# Nanobody variants against an archosaur beta-microseminoprotein

The nanobody covered a surface of beta-microseminoprotein from Archosauria made up of the exposed edge of an N-terminal strand, the strands beside it and several bordering loops. Every structure and every effect on binding described here was computed, not measured.

Target sequence: MKTFLACLLVLSVSVTASNASCYVLPLNPVKRGDEIIGSYDMKGEPHEFNSQWKTEDCLECSCSKFGISCCTTYARPVNFDEEKCVSIFNNTACAYEVVEKADHSKTCEVHEWVG

Starting nanobody: EVQLVESGGGLVQPGRSLTLSCAASGFFLGDGPAGWYRQAPGKQRELVAAISRSSINYADSVKGRFTISRDNAKNSIYLQMNSLRPEDTALYYCARLEFDSSGNLRVVWGQGTQVTVSS

Predicted starting complex, target first:
Amino acid sequence: MKTFLACLLVLSVSVTASNASCYVLPLNPVKRGDEIIGSYDMKGEPHEFNSQWKTEDCLECSCSKFGISCCTTYARPVNFDEEKCVSIFNNTACAYEVVEKADHSKTCEVHEWVG
Amino acid sequence: EVQLVESGGGLVQPGRSLTLSCAASGFFLGDGPAGWYRQAPGKQRELVAAISRSSINYADSVKGRFTISRDNAKNSIYLQMNSLRPEDTALYYCARLEFDSSGNLRVVWGQGTQVTVSS
Repeated sequence: MKTFLACLLVLSVSVTASNASCYVLPLNPVKRGDEIIGSYDMKGEPHEFNSQWKTEDCLECSCSKFGISCCTTYARPVNFDEEKCVSIFNNTACAYEVVEKADHSKTCEVHEWVG
Repeated sequence: EVQLVESGGGLVQPGRSLTLSCAASGFFLGDGPAGWYRQAPGKQRELVAAISRSSINYADSVKGRFTISRDNAKNSIYLQMNSLRPEDTALYYCARLEFDSSGNLRVVWGQGTQVTVSS
């Protein structure tokens, strides 16, 4: 399960498949007249309340009346043969892959993943 | 016990520099998202710098003056603050929010470190 903020917005039901790591932005109001309709992110882009999006760094973000919250969607490999293998982040898949150093087309066994 | 401990604050003159440190204990920061926040008296807490796996973002008010960095060997993040101004005066916090598999929020805030910039 990869989307913490969507579940937090819908209800208190956990969508955490494992520990997820987050940061939050306090509300930076986007206004329409006197009404607050959302929040600006750190890049200055506006987001309406109840919207969700993914960043280029594979974070899932959402906007609520409390601000913007951004959380990891991926797990990290921690138990594999580090002499023959290397972990590489695949931005398209938003996931780490553990592959042989000599031939990145060959995957390695990973015995433990953490969030 | 999970905690973050800020240090490096102090009283400095305008135009000077400070480096804030944030050390995590009880959990691994890794390449997960974290940030530096500040709160001036009578104002809302604001995020001034955020770091994630490969991205760094700054609030407009600090761009070009502040630099966030990470040292995973020391399980720490840092905030280099250059060209300090009186309006940078605030209590500075680092923070990382984690959610466990049951969806319970495990919030890690420190007590903060005071930065005062005055002539």

Residues are numbered sequentially along each chain, not by an antibody scheme. Target residues are labelled as such, and all others belong to the binder.

## Step 1. S54R and S101P

With S54R in CDR2 and S101P in CDR3, predicted binding was weaker than at the start. S54 had hydrogen-bonded to target D57 through both backbone and side chain, whereas S101 had no consistent partner. The variant could not be placed reliably, but the earlier contacts made S54R the likelier cause.

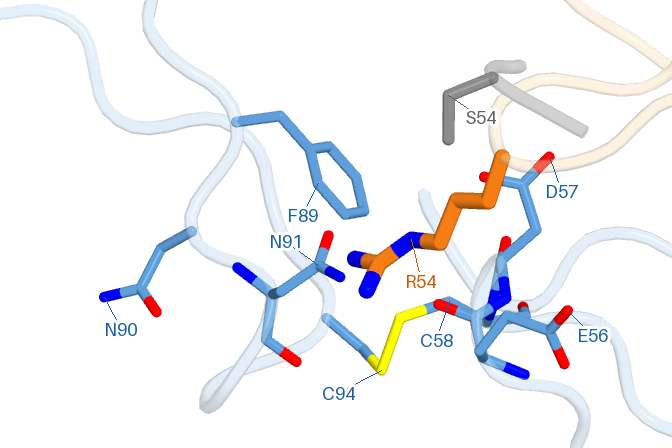
S54R laid onto the earlier pose near target E56, D57 and F89, with the old side chain gray, the new one orange and target residues blue. Only one of the repeated predictions is pictured each time, with dashes for its possible hydrogen bonds; the discussion ignores those that don't recur across predictions.

## Step 2. R53Y and S55Y

The CDR2 changes R53Y and S55Y together decreased predicted affinity. R53 had formed a salt bridge with target D57, rested against target F89 and hydrogen-bonded to target N91, while the S55 backbone also bonded to that aspartate. No dependable pose emerged, though the loss of the positive charge may have contributed.

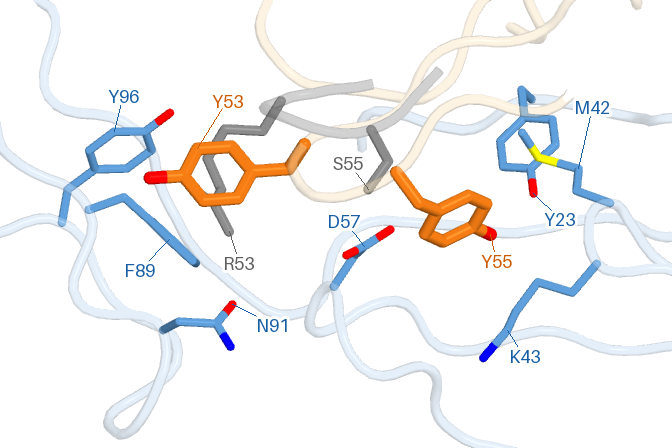
R53Y and S55Y with target residues including D57, F89 and N91.

## Step 3. S54K

On its own, S54K was predicted to be harmful. It removed the hydroxyl that had bonded to target D57 and left the binding mode uncertain. A positive charge was no substitute, which suggested that this site depended on the short reach and hydrogen-bond geometry of serine.

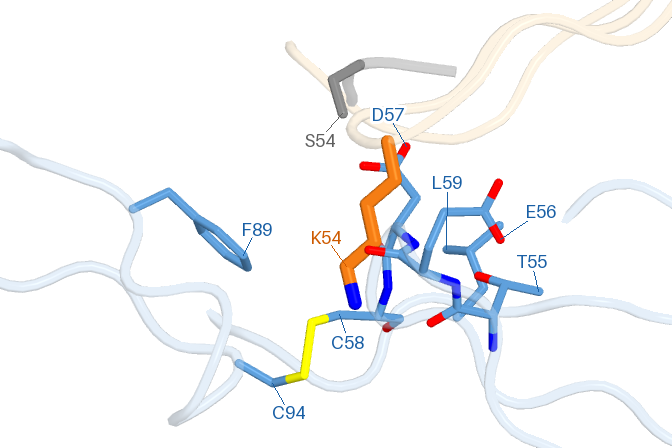
S54K laid onto the earlier pose beside target E56, D57 and C58.

## Step 4. R96N and L97D

Changing CDR3 with R96N and L97D left predicted binding about the same, and neither change was kept. N96 lost the arginine's hydrogen bond to target S21 but removed a positive charge near target R76. D97 preserved the backbone pairing with target C22 while giving up contact with target V24. Elsewhere, the F28 backbone gained a bond to target R76 and S52 settled against target D57, so gains may have offset losses.

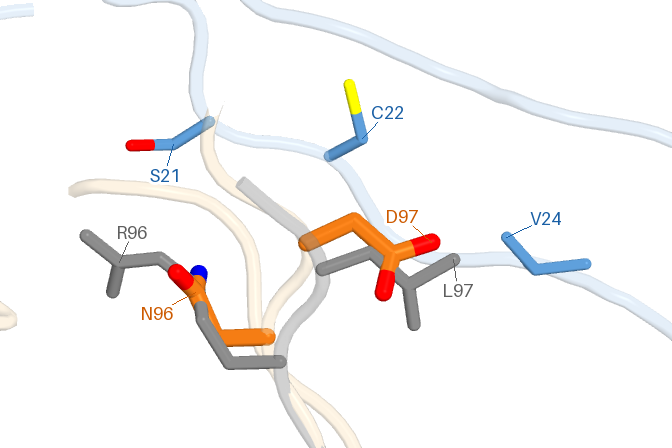
R96N and L97D with target S21, C22 and V24.

## Step 5. S55R and S101T

S55R combined with S101T gave weaker predicted binding. Of the two serines, only S55 had held a regular contact, a backbone hydrogen bond to target D57. Arginine might have disturbed the loop around that aspartate, but the variant's placement was too uncertain to tell.

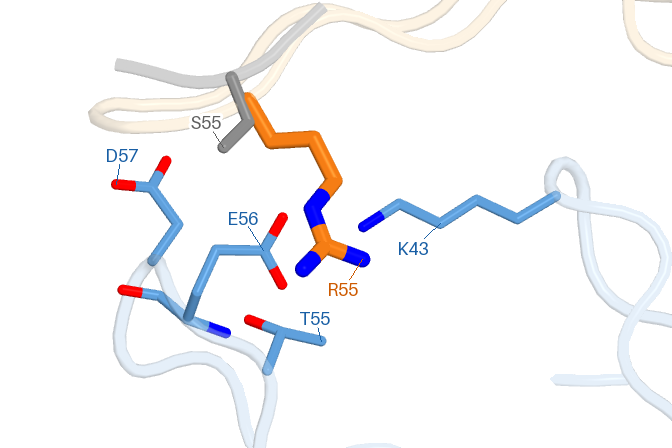
S55R laid onto the earlier pose near target K43, E56 and D57.

## Step 6. S54H and G103S

When S54H was paired with G103S in CDR3, predicted affinity decreased. G103 had not consistently reached the target, while histidine put a bulky ring where serine had bonded to target D57. The new contacts were unresolved, and an effect of losing the flexible glycine could not be excluded.

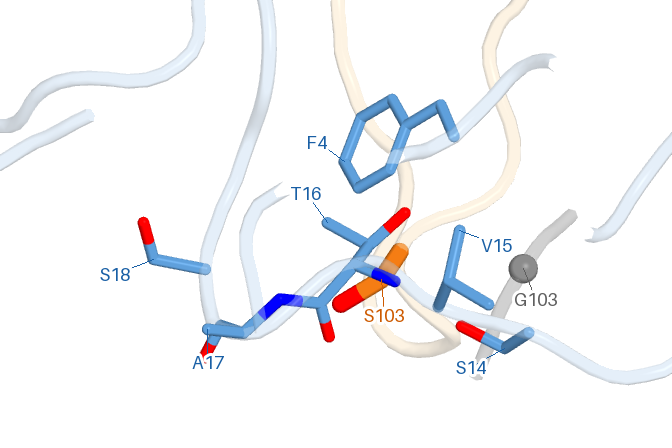
G103S laid onto the earlier pose near target S14 through S18.

## Step 7. P33K

The CDR1 change P33K was predicted to be harmful. Proline had nestled among target S21, C22, Y23, L59 and T72. This uncharged patch probably suited a compact ring better than a long, charged chain, although the variant yielded no trustworthy pose.

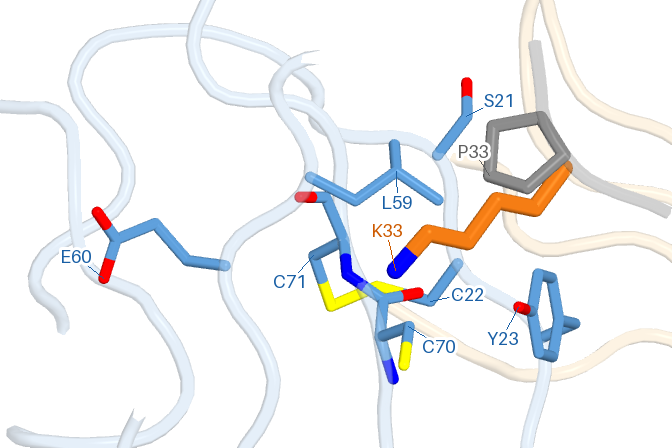
P33K laid onto the earlier pose among target S21, C22, Y23 and L59.

## Step 8. F28I and E98Y

With F28I in CDR1 and E98Y in CDR3, predicted binding was far stronger, and this variant became the running best. F28 had only grazed target R76, whereas I28 made a nonpolar contact with target V78. E98 had lightly brushed target A20 and S21, and Y98 was similarly loose against target N19, A20 and C22. Better packing by the branched isoleucine or removal of the glutamate's charge may have helped, but neither change was tested alone.

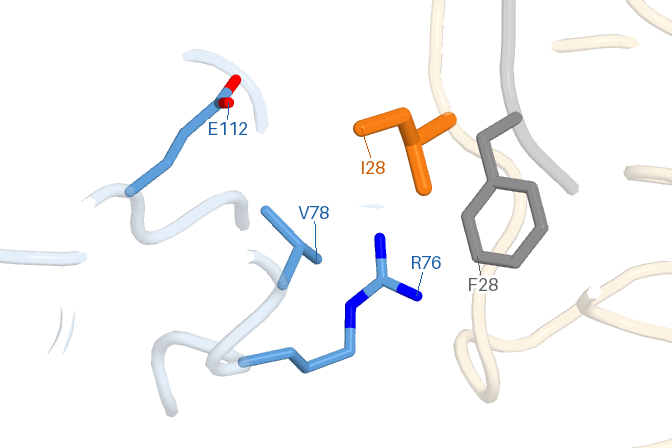
F28I with target R76, V78 and E112.

## Step 9. R53Q

R53Q decreased predicted affinity relative to the new running best. Glutamine still lay against target F89 and bonded to target N91, but the salt bridge to target D57 disappeared, as did the bonds from S54 to that residue. The arginine thus appeared to help hold its neighbour in place.

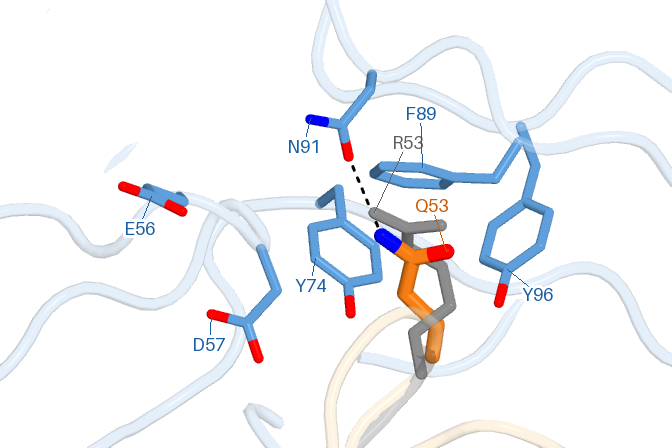
R53Q with target residues including D57, F89, N91 and Y96.

## Step 10. R53F and S55H

Together, R53F and S55H made predicted binding far weaker. In the running best, R53 paired with target D57, and S55 bonded to it through both backbone and hydroxyl. No credible pose was found, plausibly because both side-chain links to the aspartate were replaced at once.

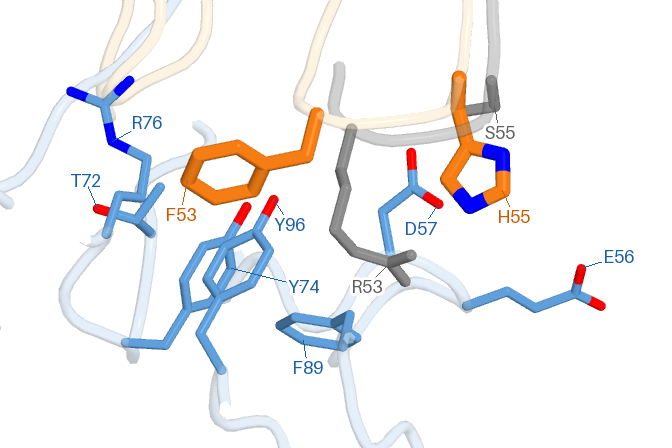
R53F and S55H laid onto the earlier pose near target E56, D57 and F89.

## Step 11. S101P

S101P alone was predicted to be harmless but brought no clear gain and was not kept. Serine had lacked a stable contact, and proline merely skimmed target N19. This tolerance, although seen in a different background, pointed again to S54R as the cause of the loss in step 1.

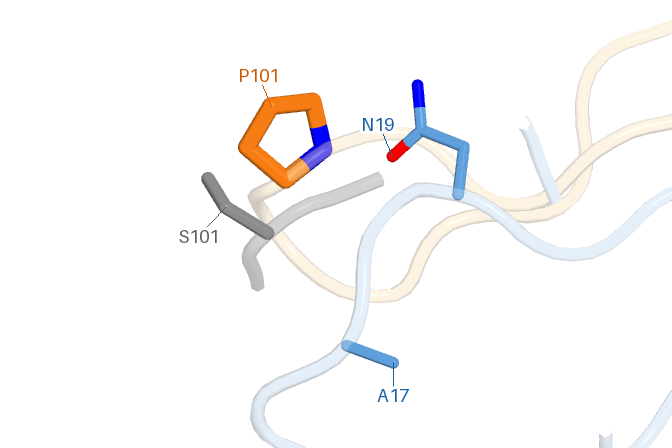
S101P with target A17 and N19.

## Step 12. S52Y and A59V

The CDR2 pair S52Y and A59V sharply decreased predicted affinity. S52 had sat against target D57 and hydrogen-bonded to it, while A59 scarcely reached target M42. Crowding by tyrosine was a reasonable explanation, but the changes were not separated and the complex was poorly defined.

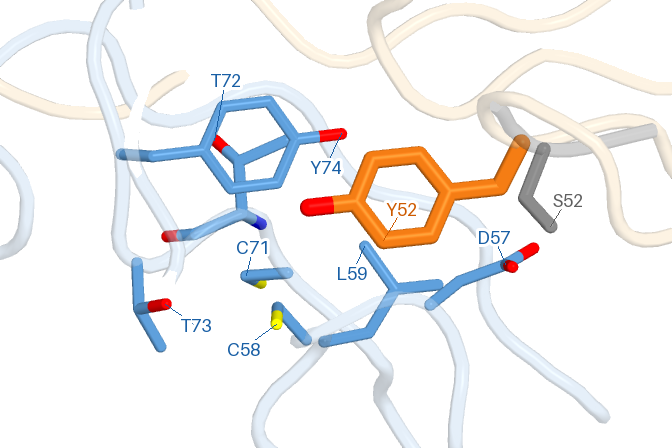
S52Y laid onto the earlier pose near target D57, L59 and T72.

## Step 13. D31I and S55K

D31I in CDR1 with S55K weakened predicted binding. D31 had formed a salt bridge with target R76 and a hydrogen bond with target Y96, and S55 had bonded to target D57. The nanobody adopted a different pose, with I31 just reaching target D57 and K55 pairing with target E45. The new salt bridge apparently did not repay the polar contacts lost.

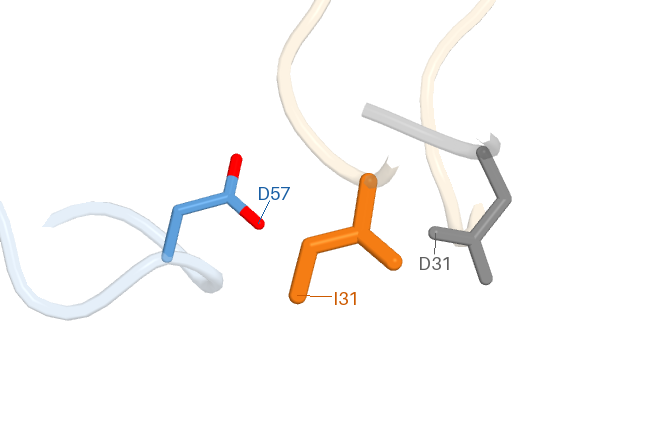
D31I near target D57, with the old binder laid onto the new pose.

## Step 14. S55Y

By itself, S55Y probably decreased predicted affinity. Tyrosine lay across target E56 and D57 and hydrogen-bonded to the glutamate, replacing the serine's bonds to the aspartate. A ring could apparently fit here, but the exchange seemed unfavorable.

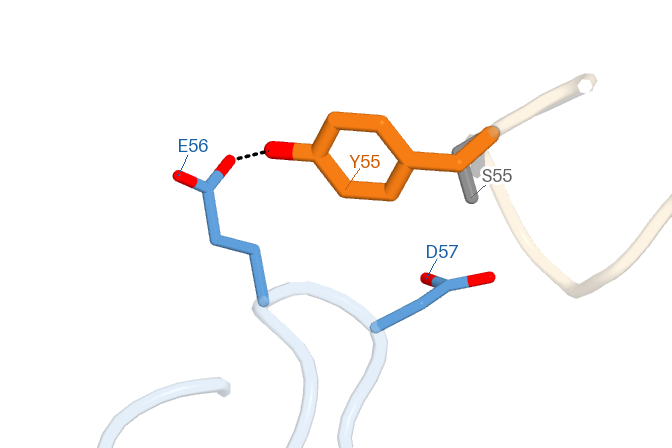
S55Y with target E56 and D57.

## Step 15. F99Q

The CDR3 change F99Q was predicted to be helpful and joined F28I and E98Y in the running best. F99 had leaned on target C22 and C71. Glutamine kept the latter contact and regained a backbone hydrogen bond to target A20 seen in the starting design, while L105 now rested on target C22. The benefit may therefore have come from better backbone pairing along the strand edge.

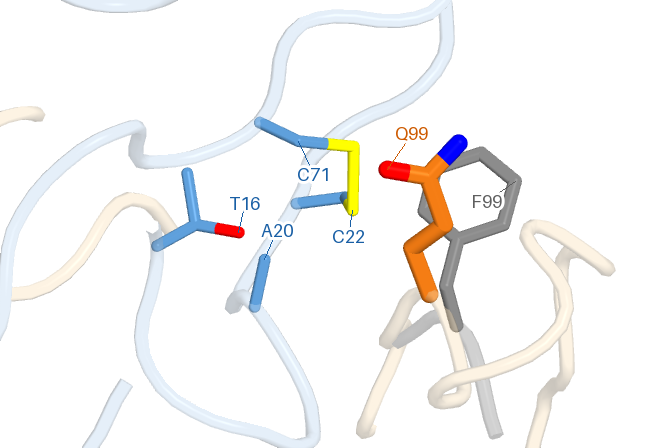
F99Q with target T16, A20, C22 and C71.

## Step 16. A50G

A50G in CDR2 gave weaker predicted binding than the updated running best. The alanine methyl had pressed against target Y23, and glycine made no lasting contact. Losing this small nonpolar contact, perhaps along with added backbone flexibility, likely explained the result.

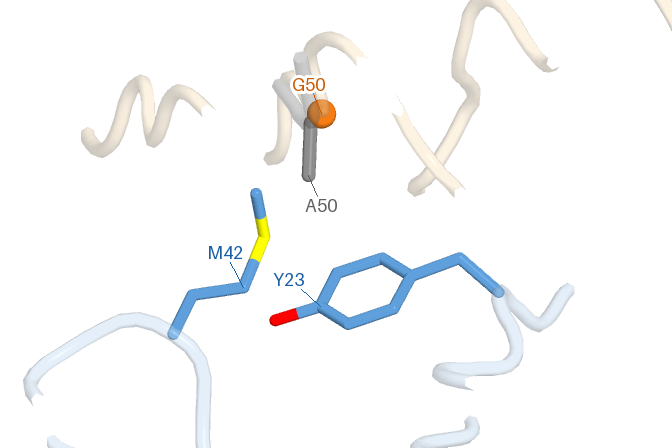
A50G with target Y23 and M42.

## Step 17. P33M and N57L

P33M in CDR1 and N57L in CDR2 were jointly predicted to be very harmful. P33 had occupied the patch around target Y23 and L59, and N57 had lain against target M42. The variant had no reliable placement. As with lysine, a long chain may have fitted poorly at position 33, though N57L could also have contributed.

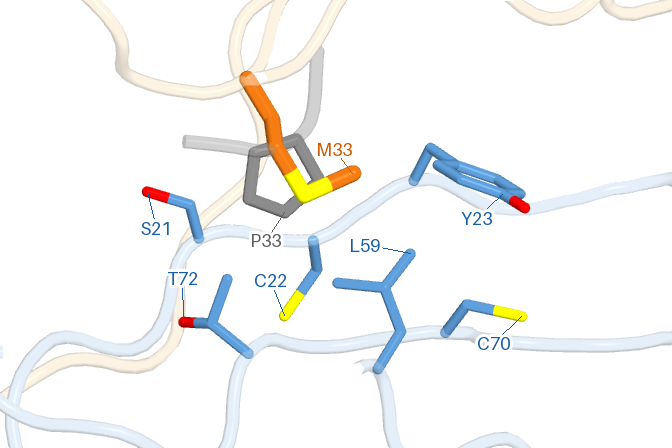
P33M with target residues including Y23, L59 and T72.

## Step 18. R53V and S54H

With R53V and S54H, predicted affinity decreased greatly. Both original residues had gripped target D57 through backbone and side chain. The new arrangement could not be established, but valine could form no salt bridge, and the outcome agreed with the earlier single changes at both positions.

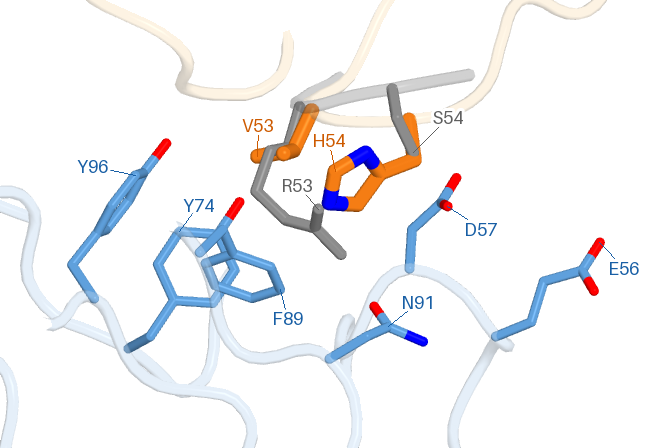
R53V and S54H with target residues including D57, F89 and N91.

## Final design

The overall best was the step 15 variant, carrying F28I, E98Y and F99Q. Its predicted binding was far stronger than that of the start, and its interface was modelled with moderate confidence.

Final nanobody: EVQLVESGGGLVQPGRSLTLSCAASGFILGDGPAGWYRQAPGKQRELVAAISRSSINYADSVKGRFTISRDNAKNSIYLQMNSLRPEDTALYYCARLYQDSSGNLRVVWGQGTQVTVSS

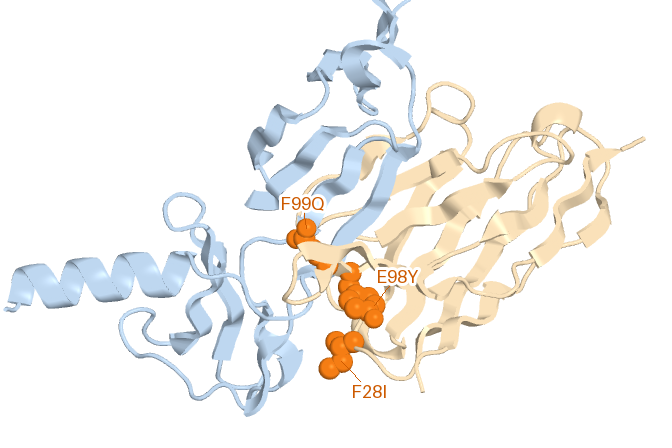
The whole final complex, with the target pale blue, the binder pale orange and side chains that differ from the start as orange spheres.

## What the predictions favored

The predictions favored a CDR2 loop gathered around target D57, with small hydroxyl side chains at binder positions 52, 54 and 55 and an arginine at 53 that also reached target F89 and N91. Single changes supported this most clearly at 53 and 54. Against target Y23, compact nonpolar residues were preferred, namely proline at 33 and alanine at 50.

In CDR1, the best design set isoleucine at 28 against target V78 and aspartate at 31 against target R76 and Y96. In CDR3, the backbones of 97 and 99 paired with target C22 and A20, with tyrosine between them and glutamine preferred to phenylalanine at 99. The evidence for positions 28, 31 and 98 came only from paired changes.

The changes to avoid were bulky replacements for the CDR2 serines, even positively charged ones, along with loss of the charge at 53, long side chains at 33 and removal of the methyl at 50.